# Side-chain swaps in a minibinder against a DUF1508 protein

The target is a DUF1508 domain-containing protein from Alphaproteobacteria, possibly a single domain of it.

Target sequence: MTDPSSRPFLIKKDAEGHFRLTVRTTRYNSQGYPLVTATLQDELFKTANAARAFAQENFKAKPGEYSTK

Starting binder sequence: SEIRAKVREIIAILEKIVRAIKKKGYEEFSRDILKGGEKADLDEEEVKSFEKALVHALKHGDLKEAKEIVLELAKLVAVLFEPIKAGLLAVLNN

Computed backbone of the complex, before any changes:
């Protein structure tokens, strides 16, 4: 469940109880080796479903593209 | 010249990283990077991807790629690689 190229949308609860969305973007260097950039979104969500809805609306996330780690 | 001096500084930093990997091995070095990333609240997959890419570049002697990866890695783990970040950022700002 930790391959960011196939599951780029990390949804995880923070220490304060809010769900946060991190978008992991994979690019490849000149040698074809993957490099991941993680972008934590500013938005806070009360539920994991709310975070997924945001990811779907704003990043065209699909059901199989979420991770928890 | 100034450019030549900065290149030598970067090479020296990369040599130190290579020696650390040779002494610790890939797995121990990886744990240190991940531990630093957890303390700095950095994304685990981001740090792992850069670490693995750096090890790959160094094993194959691709110094240009290794320099680029070290610059990105230094920004991610500034607490653990403070001297590396400072040296690399100075080159980036010229």
């Amino acid at each position: 469940m930790t391959d960011p190229s196939s599951r780029p949308f990390l949804i995880k609860k923070d220490a304060e109880g809010h769900f946060r969305l991190t978008v992991r973007t994979t690019r490849y260097n000149s040698q074809g080796y993957p490099l991941v950039t993680a972008t934590l979104q500013d938005e806070l969500f009360k539920t994991a479903n709310a975070a997924r809805a945001f990811a779907q609306e704003n990043f065209k996330a699909k059901p199989g593209e979420y991770s928890t780690k | 010249s100034e450019i030549r001096a900065k290149v030598r500084e970067i090479i020296a930093i990369l040599e130190k990283i290579v020696r650390a990997i040779k002494k610790k091995g890939y797995e121990e070095f990886s744990r240190d990077i991940l531990k630093g990333g957890e303390k700095a609240d950095l994304d685990e997959e981001e740090v792992k991807s850069f670490e693995k890419a750096l090890v790959h570049a160094l094993k194959h002697g691709d110094l240009k790629e290794a320099k680029e990866i070290v610059l990105e890695l230094a920004k991610l783990v500034a607490v653990l690689f403070e001297p590396i970040k400072a040296g690399l950022l100075a080159v980036l700002n010229n």

Every structure and every effect on binding described here came from computation, not from an experiment.

## Design 1: Glu45Val

The first swap replaced Glu45, in the binder's third helix, with valine. The starting design, which served as the baseline, could not be placed reliably on the target, so the glutamate had no known partners.

The swap was predicted to be neutral. The binder's position remained uncertain, and the baseline stayed as it was.

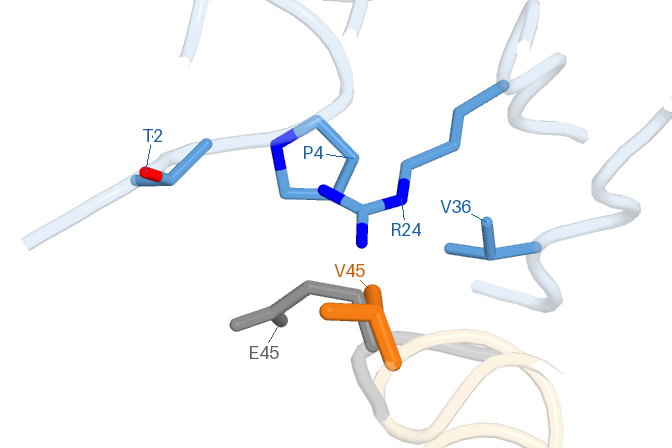
Glu45Val near target Pro4, Arg24 and Val36, with the old side chain in gray, the new one in orange and target residues in blue. Only one of the repeated predictions is pictured each time, with dashes for its possible hydrogen bonds; a bond that most other predictions lack is treated as absent in the text.

## Design 2: Asp62Asn/Ile69Met

Binder Asp62, in a loop, lost its charge, while Ile69, in the fourth helix, became a more flexible methionine. Neither original residue had contacts that could be trusted.

The predicted effect was negative, and both swaps were dropped. With no dependable model of either complex, the contacts offered no explanation.

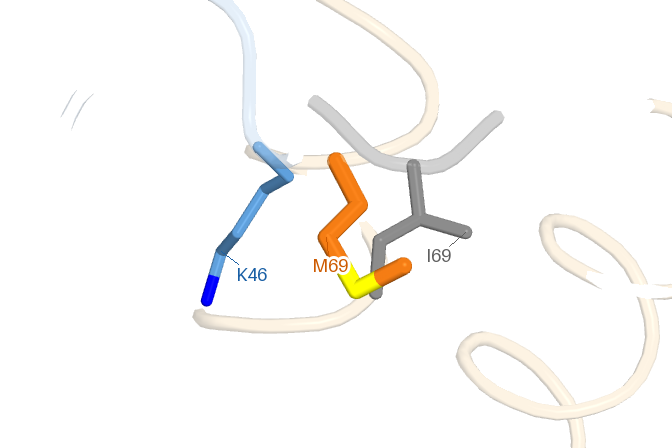
Ile69Met near target Lys46, with the old binder laid onto the new pose.

## Design 3: Glu46Leu/Ser49Met

Two polar residues on the binder's third helix, neither with an established partner, became hydrophobic.

The pair was expected to hurt and was not kept. The binder still had no settled place on the target, so the cause was unclear.

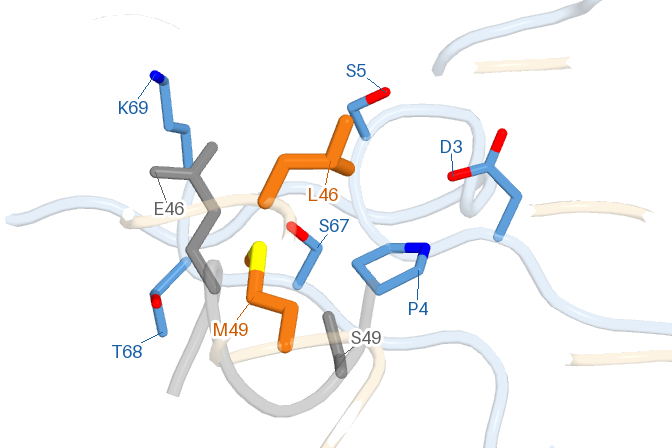
Glu46Leu/Ser49Met near target Asp3, Pro4, Ser5 and Lys69, with the old binder laid onto the new pose.

## Design 4: Glu45Gly/Ala74Pro

Binder Glu45 became glycine, and Ala74, in the fifth helix, became proline. Their surroundings in the baseline complex were likewise uncertain.

The modelled interface improved greatly, and this design became the baseline. The binder now sat in a well-defined position, although Gly45 only grazed target Arg24 and Val36, and Pro74 made no consistent contact. Glycine loosens a backbone and proline restricts it, so the benefit may have come through the binder's shape. Neither swap was tried alone, leaving the credit undivided.

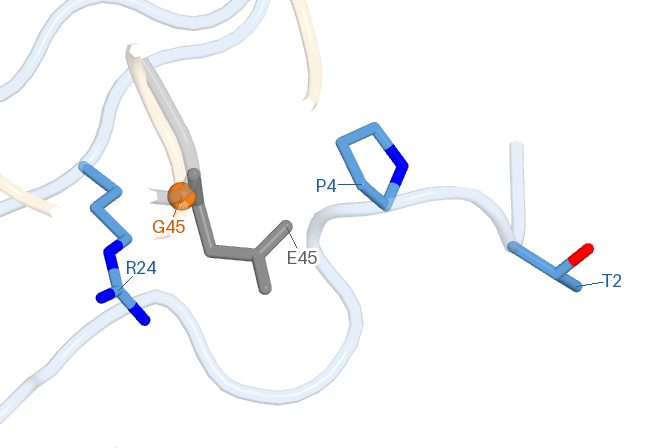
Glu45Gly near target Thr2, Pro4 and Arg24.

## Design 5: Ala53Leu

Ala53, on the binder's third helix, rested against target Tyr33. This swap replaced its methyl group with a larger, branched side chain.

The change was predicted to be strongly deleterious and was discarded. The binder could no longer be docked with confidence, suggesting that the helix lay too close to the target here to admit leucine.

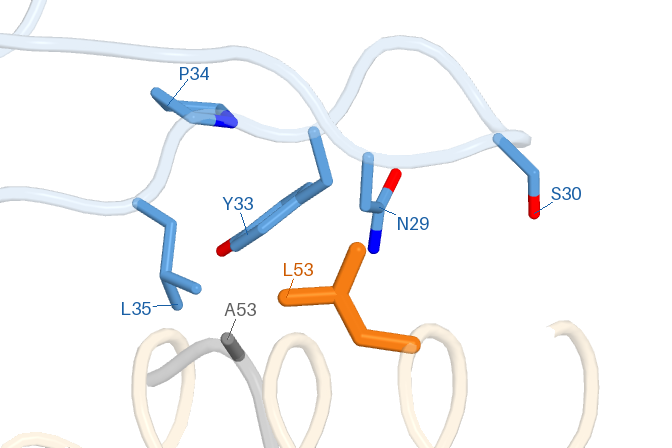
Ala53Leu near target Tyr33, Pro34 and Leu35, with the variant laid onto the earlier design's pose.

## Design 6: Leu73Lys

Leu73, in a binder loop, only brushed target Arg27, Leu35 and Thr37. It became lysine.

The predicted effect was strongly positive, giving a new baseline. Lys73 hydrogen-bonded to the backbone of target Val36 and to Thr37. A long side chain tipped with a hydrogen-bond donor probably suited this strand's polar groups better than leucine did.

The wider interface shifted too. Binder Glu46, Ser49 and His56 gained packing against target Val36, Leu35 and Gln31, respectively. Binder Ser49 and Glu68 lost hydrogen bonds to the backbone of target Pro34 and Ser30, and binder Glu65 stopped packing against target Gln31.

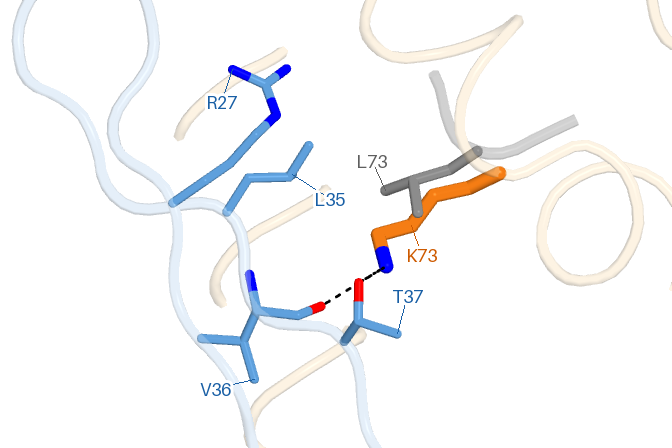
Leu73Lys beside target Arg27, Leu35, Val36 and Thr37.

## Design 7: Ala57Gln/Ile69Tyr

Binder Ala57, in the third helix, had no regular partner, while Ile69 lay against target Leu35. Both became larger residues capable of hydrogen bonding.

The modelled interface deteriorated, so the baseline held. Gln57 hydrogen-bonded to target Gln31, and Tyr69 hydrogen-bonded to target Asn29 while touching both it and Leu35. However, binder His56 lost its packing on Gln31, and binder Glu65 lost its hydrogen bond to Asn29. The newcomers may simply have displaced better-placed partners.

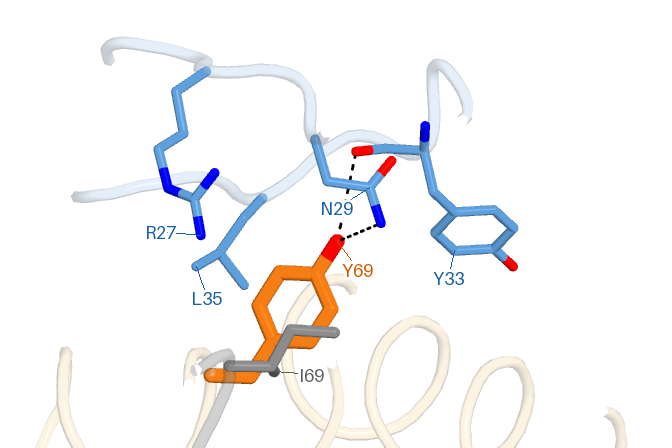
Ile69Tyr among target Arg27, Asn29, Tyr33 and Leu35.

## Design 8: Glu46Leu/Lys73His

Binder Glu46 leaned on target Val36 and Thr37 and hydrogen-bonded to the backbone of Ala38. Binder Lys73 bonded to Val36 and Thr37 on the same strand. They became leucine and histidine, respectively.

These swaps were expected to hurt badly and were rejected. The model no longer gave a reliable binding position. Leucine's side chain cannot hydrogen-bond and histidine lacks lysine's reach, so either could have weakened the hold on the strand.

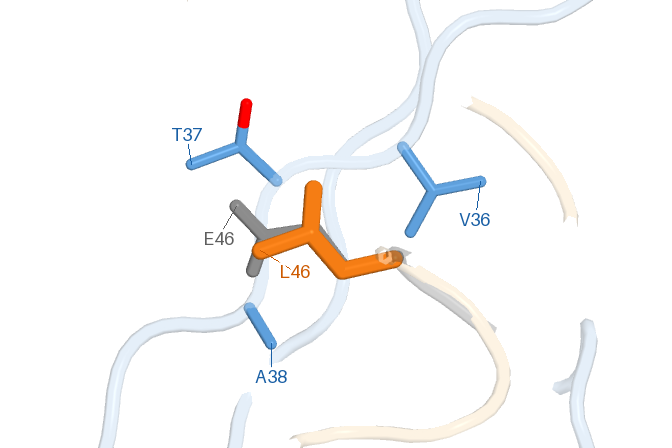
Glu46Leu near target Val36, Thr37 and Ala38, with the variant laid onto the earlier design's pose.

## Design 9: Ala53Tyr

In the current baseline, binder Ala53 sat against target Leu35. This time it became tyrosine.

The predicted effect was strongly negative, and alanine stayed. Tyr53 touched target Asn29 and Leu35, but binder Asp62 lost a hydrogen bond to target Gln31, and binder Glu65 lost its packing on Asn29. Together with the leucine result, this pointed to a site with little spare room.

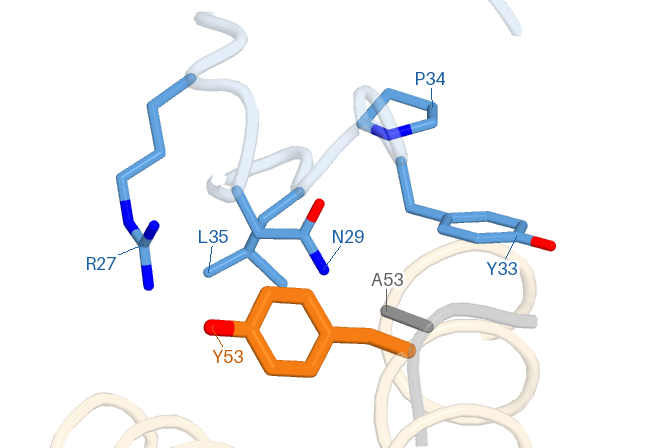
Ala53Tyr among target Arg27, Asn29, Tyr33 and Leu35.

## Design 10: Asp43Glu

Asp43, in a binder loop, formed a salt bridge with target Arg24 and touched Ala38. Glutamate kept the charge while adding a methylene group.

The modelled interface deteriorated sharply, and the swap was set aside. Glu43 retained the salt bridge and the Ala38 contact, and even added packing against target Leu10 and Arg24. The contacts did not explain the loss, though the shorter aspartate may have fitted the loop's geometry better.

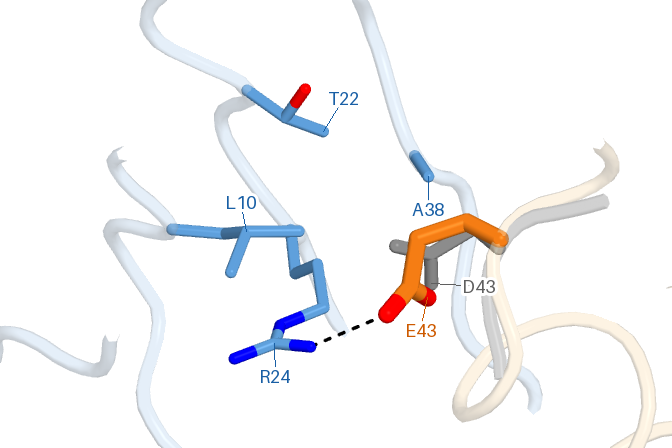
Asp43Glu near target Leu10, Thr22, Arg24 and Ala38.

## Design 11: Ile69Asn

Binder Ile69, which nestled against target Leu35, was exchanged for polar asparagine.

This was predicted to be highly deleterious, leaving the baseline unchanged. Asn69 made only glancing contact with target Asn29 and Leu35. An amide was probably a poor substitute for a branched hydrocarbon beside leucine.

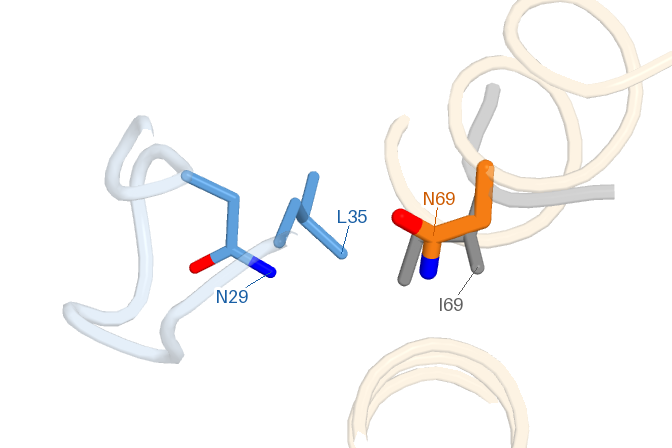
Ile69Asn beside target Asn29 and Leu35.

## Design 12: Gly45Leu

Binder Gly45 lay just within reach of target Ser5, Arg24 and Val36. The swap gave it a leucine side chain.

The change was predicted to be beneficial and joined the baseline. Leu45 packed against target Arg24, whose long side chain offers a hydrocarbon surface as well as a charge. Leucine also favors helices more than glycine or the valine tried earlier, which may have contributed. Glycine's flexibility was evidently not needed to keep the modelled pose.

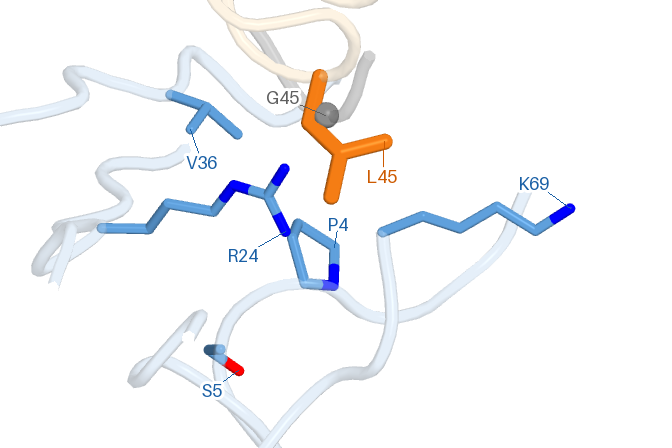
Gly45Leu near target Pro4, Ser5, Arg24 and Val36.

## Design 13: Lys52Ala/Glu68Gly

Binder Lys52, in the third helix, skimmed target Met1 and Tyr33, while Glu68, in the fourth, skimmed target Arg27. Both were cut back.

The predicted effect was negligible, and the swaps were not carried forward. Ala52 settled against Tyr33, and Gly68 had no lasting contact. Both long side chains seemed peripheral, although opposing effects could have cancelled.

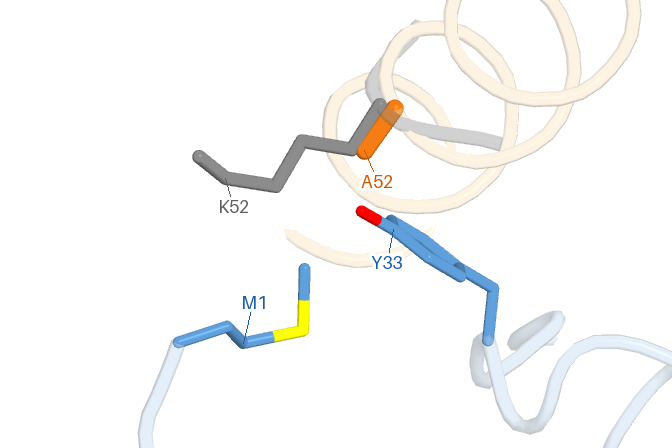
Lys52Ala near target Met1 and Tyr33.

## Design 14: Glu46Gln/Lys73Leu

Binder Glu46 and Lys73 held the target strand from Val36 to Ala38 through hydrogen bonds. The first became its uncharged counterpart, and the second reverted to leucine.

The modelled interface deteriorated greatly, and the baseline stood. Gln46 still lay along the strand but lost the backbone hydrogen bond, and Leu73 made only faint contacts. Binder Ala53 and Glu72 also lost packing against target Leu35 and Arg27, respectively. Design 6 suggested that removing the lysine was costly, so the glutamine's share remained unknown.

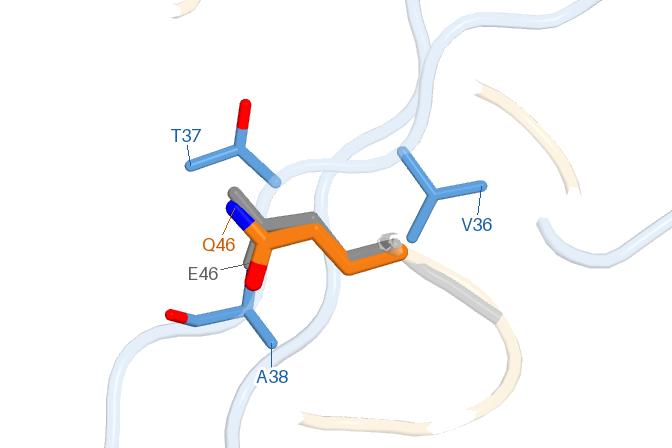
Glu46Gln beside target Val36, Thr37 and Ala38.

## Design 15: Glu72Val

Glu72, on the binder's fourth helix, lay along target Arg27 and formed a salt bridge with it. It became valine.

The swap was expected to hurt and was not adopted. Val72 touched target Leu35 instead, and binder Leu45, Glu46 and Lys52 gained packing against target Pro4, Ala38 and Tyr33, respectively. But the salt bridge vanished, along with binder Lys73's hydrogen bonds and binder Ala53's contact with Leu35. The glutamate may have helped position the neighboring lysine.

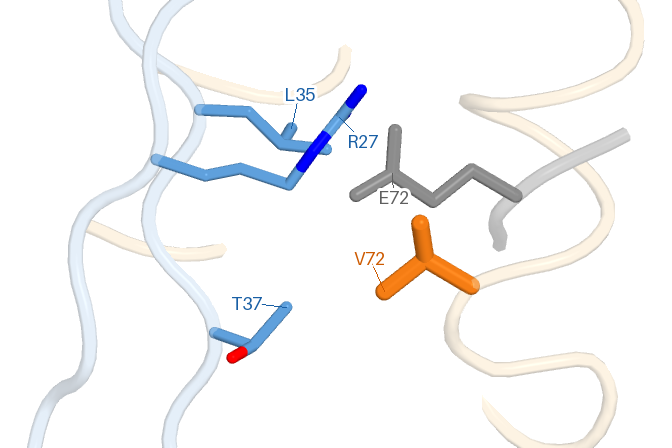
Glu72Val near target Arg27, Leu35 and Thr37.

## Design 16: Asp43Glu/Asp62Ile

Binder Asp43, paired with target Arg24 and touching Ala38, again became glutamate. Binder Asp62, in slight contact with target Gln31, became isoleucine.

The predicted effect was negative, and neither swap was kept. Glu43 preserved the aspartate's contacts, Ile62 packed against Gln31, and binder Lys52 gained packing against target Tyr33. These contacts did not account for the decline, but Asp43Glu was a likely suspect given design 10.

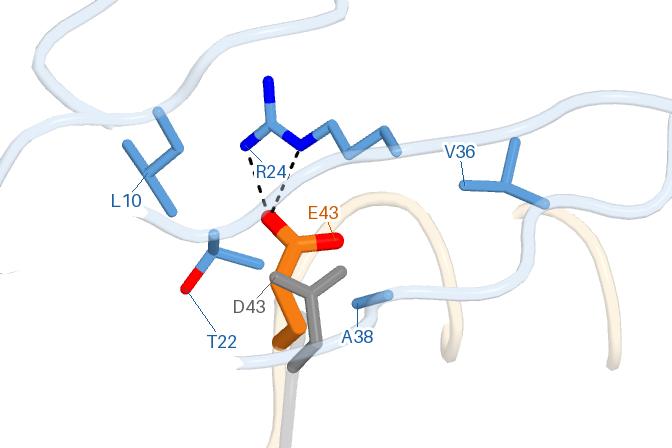
Asp43Glu near target Leu10, Arg24, Val36 and Ala38.

## The final design and what the target wants

The best overall was design 12, which differed from the start by Glu45Leu/Leu73Lys/Ala74Pro. Its interface was confidently modelled and predicted to be far better than the original.

Final binder sequence: SEIRAKVREIIAILEKIVRAIKKKGYEEFSRDILKGGEKADLDELEVKSFEKALVHALKHGDLKEAKEIVLEKPKLVAVLFEPIKAGLLAVLNN

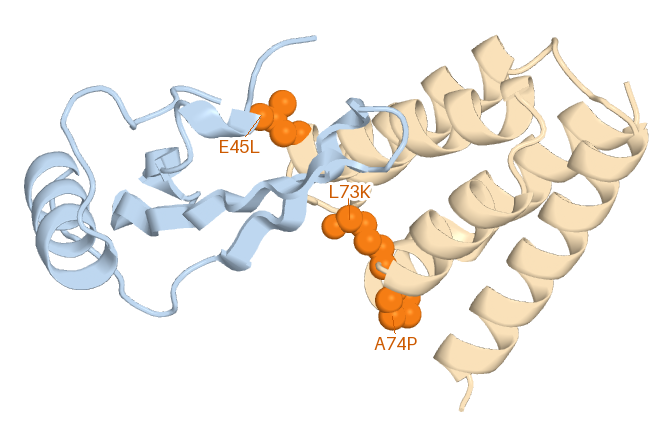
The whole final complex, with the target in pale blue, the binder in pale orange and the side chains that differ from the start as orange spheres.

The predictions favored a binder that hydrogen-bonded to the target strand from Val36 to Ala38. Lysine at binder position 73 had the clearest support, while Glu46 and Ser49 also bonded to that strand's backbone. Beside target Leu35, the models preferred a small alanine at binder position 53 and a hydrophobic isoleucine at 69.

The target's arginines were best met by acidic binder residues: the short Asp43 for Arg24 and Glu72 for Arg27, with binder Leu45 adding packing against Arg24. Binder His56 lay against target Gln31 and Tyr33, and binder Glu65 hydrogen-bonded to target Asn29, though neither was varied. Binder Pro74 was retained without ever being tested alone.

The predictions argued against bulk at binder position 53, a small polar residue at 69, a longer acid at 43, and hydrophobic replacements at 72 or 73. Extra contacts were not enough in themselves, especially when they came at the expense of existing hydrogen bonds or salt bridges.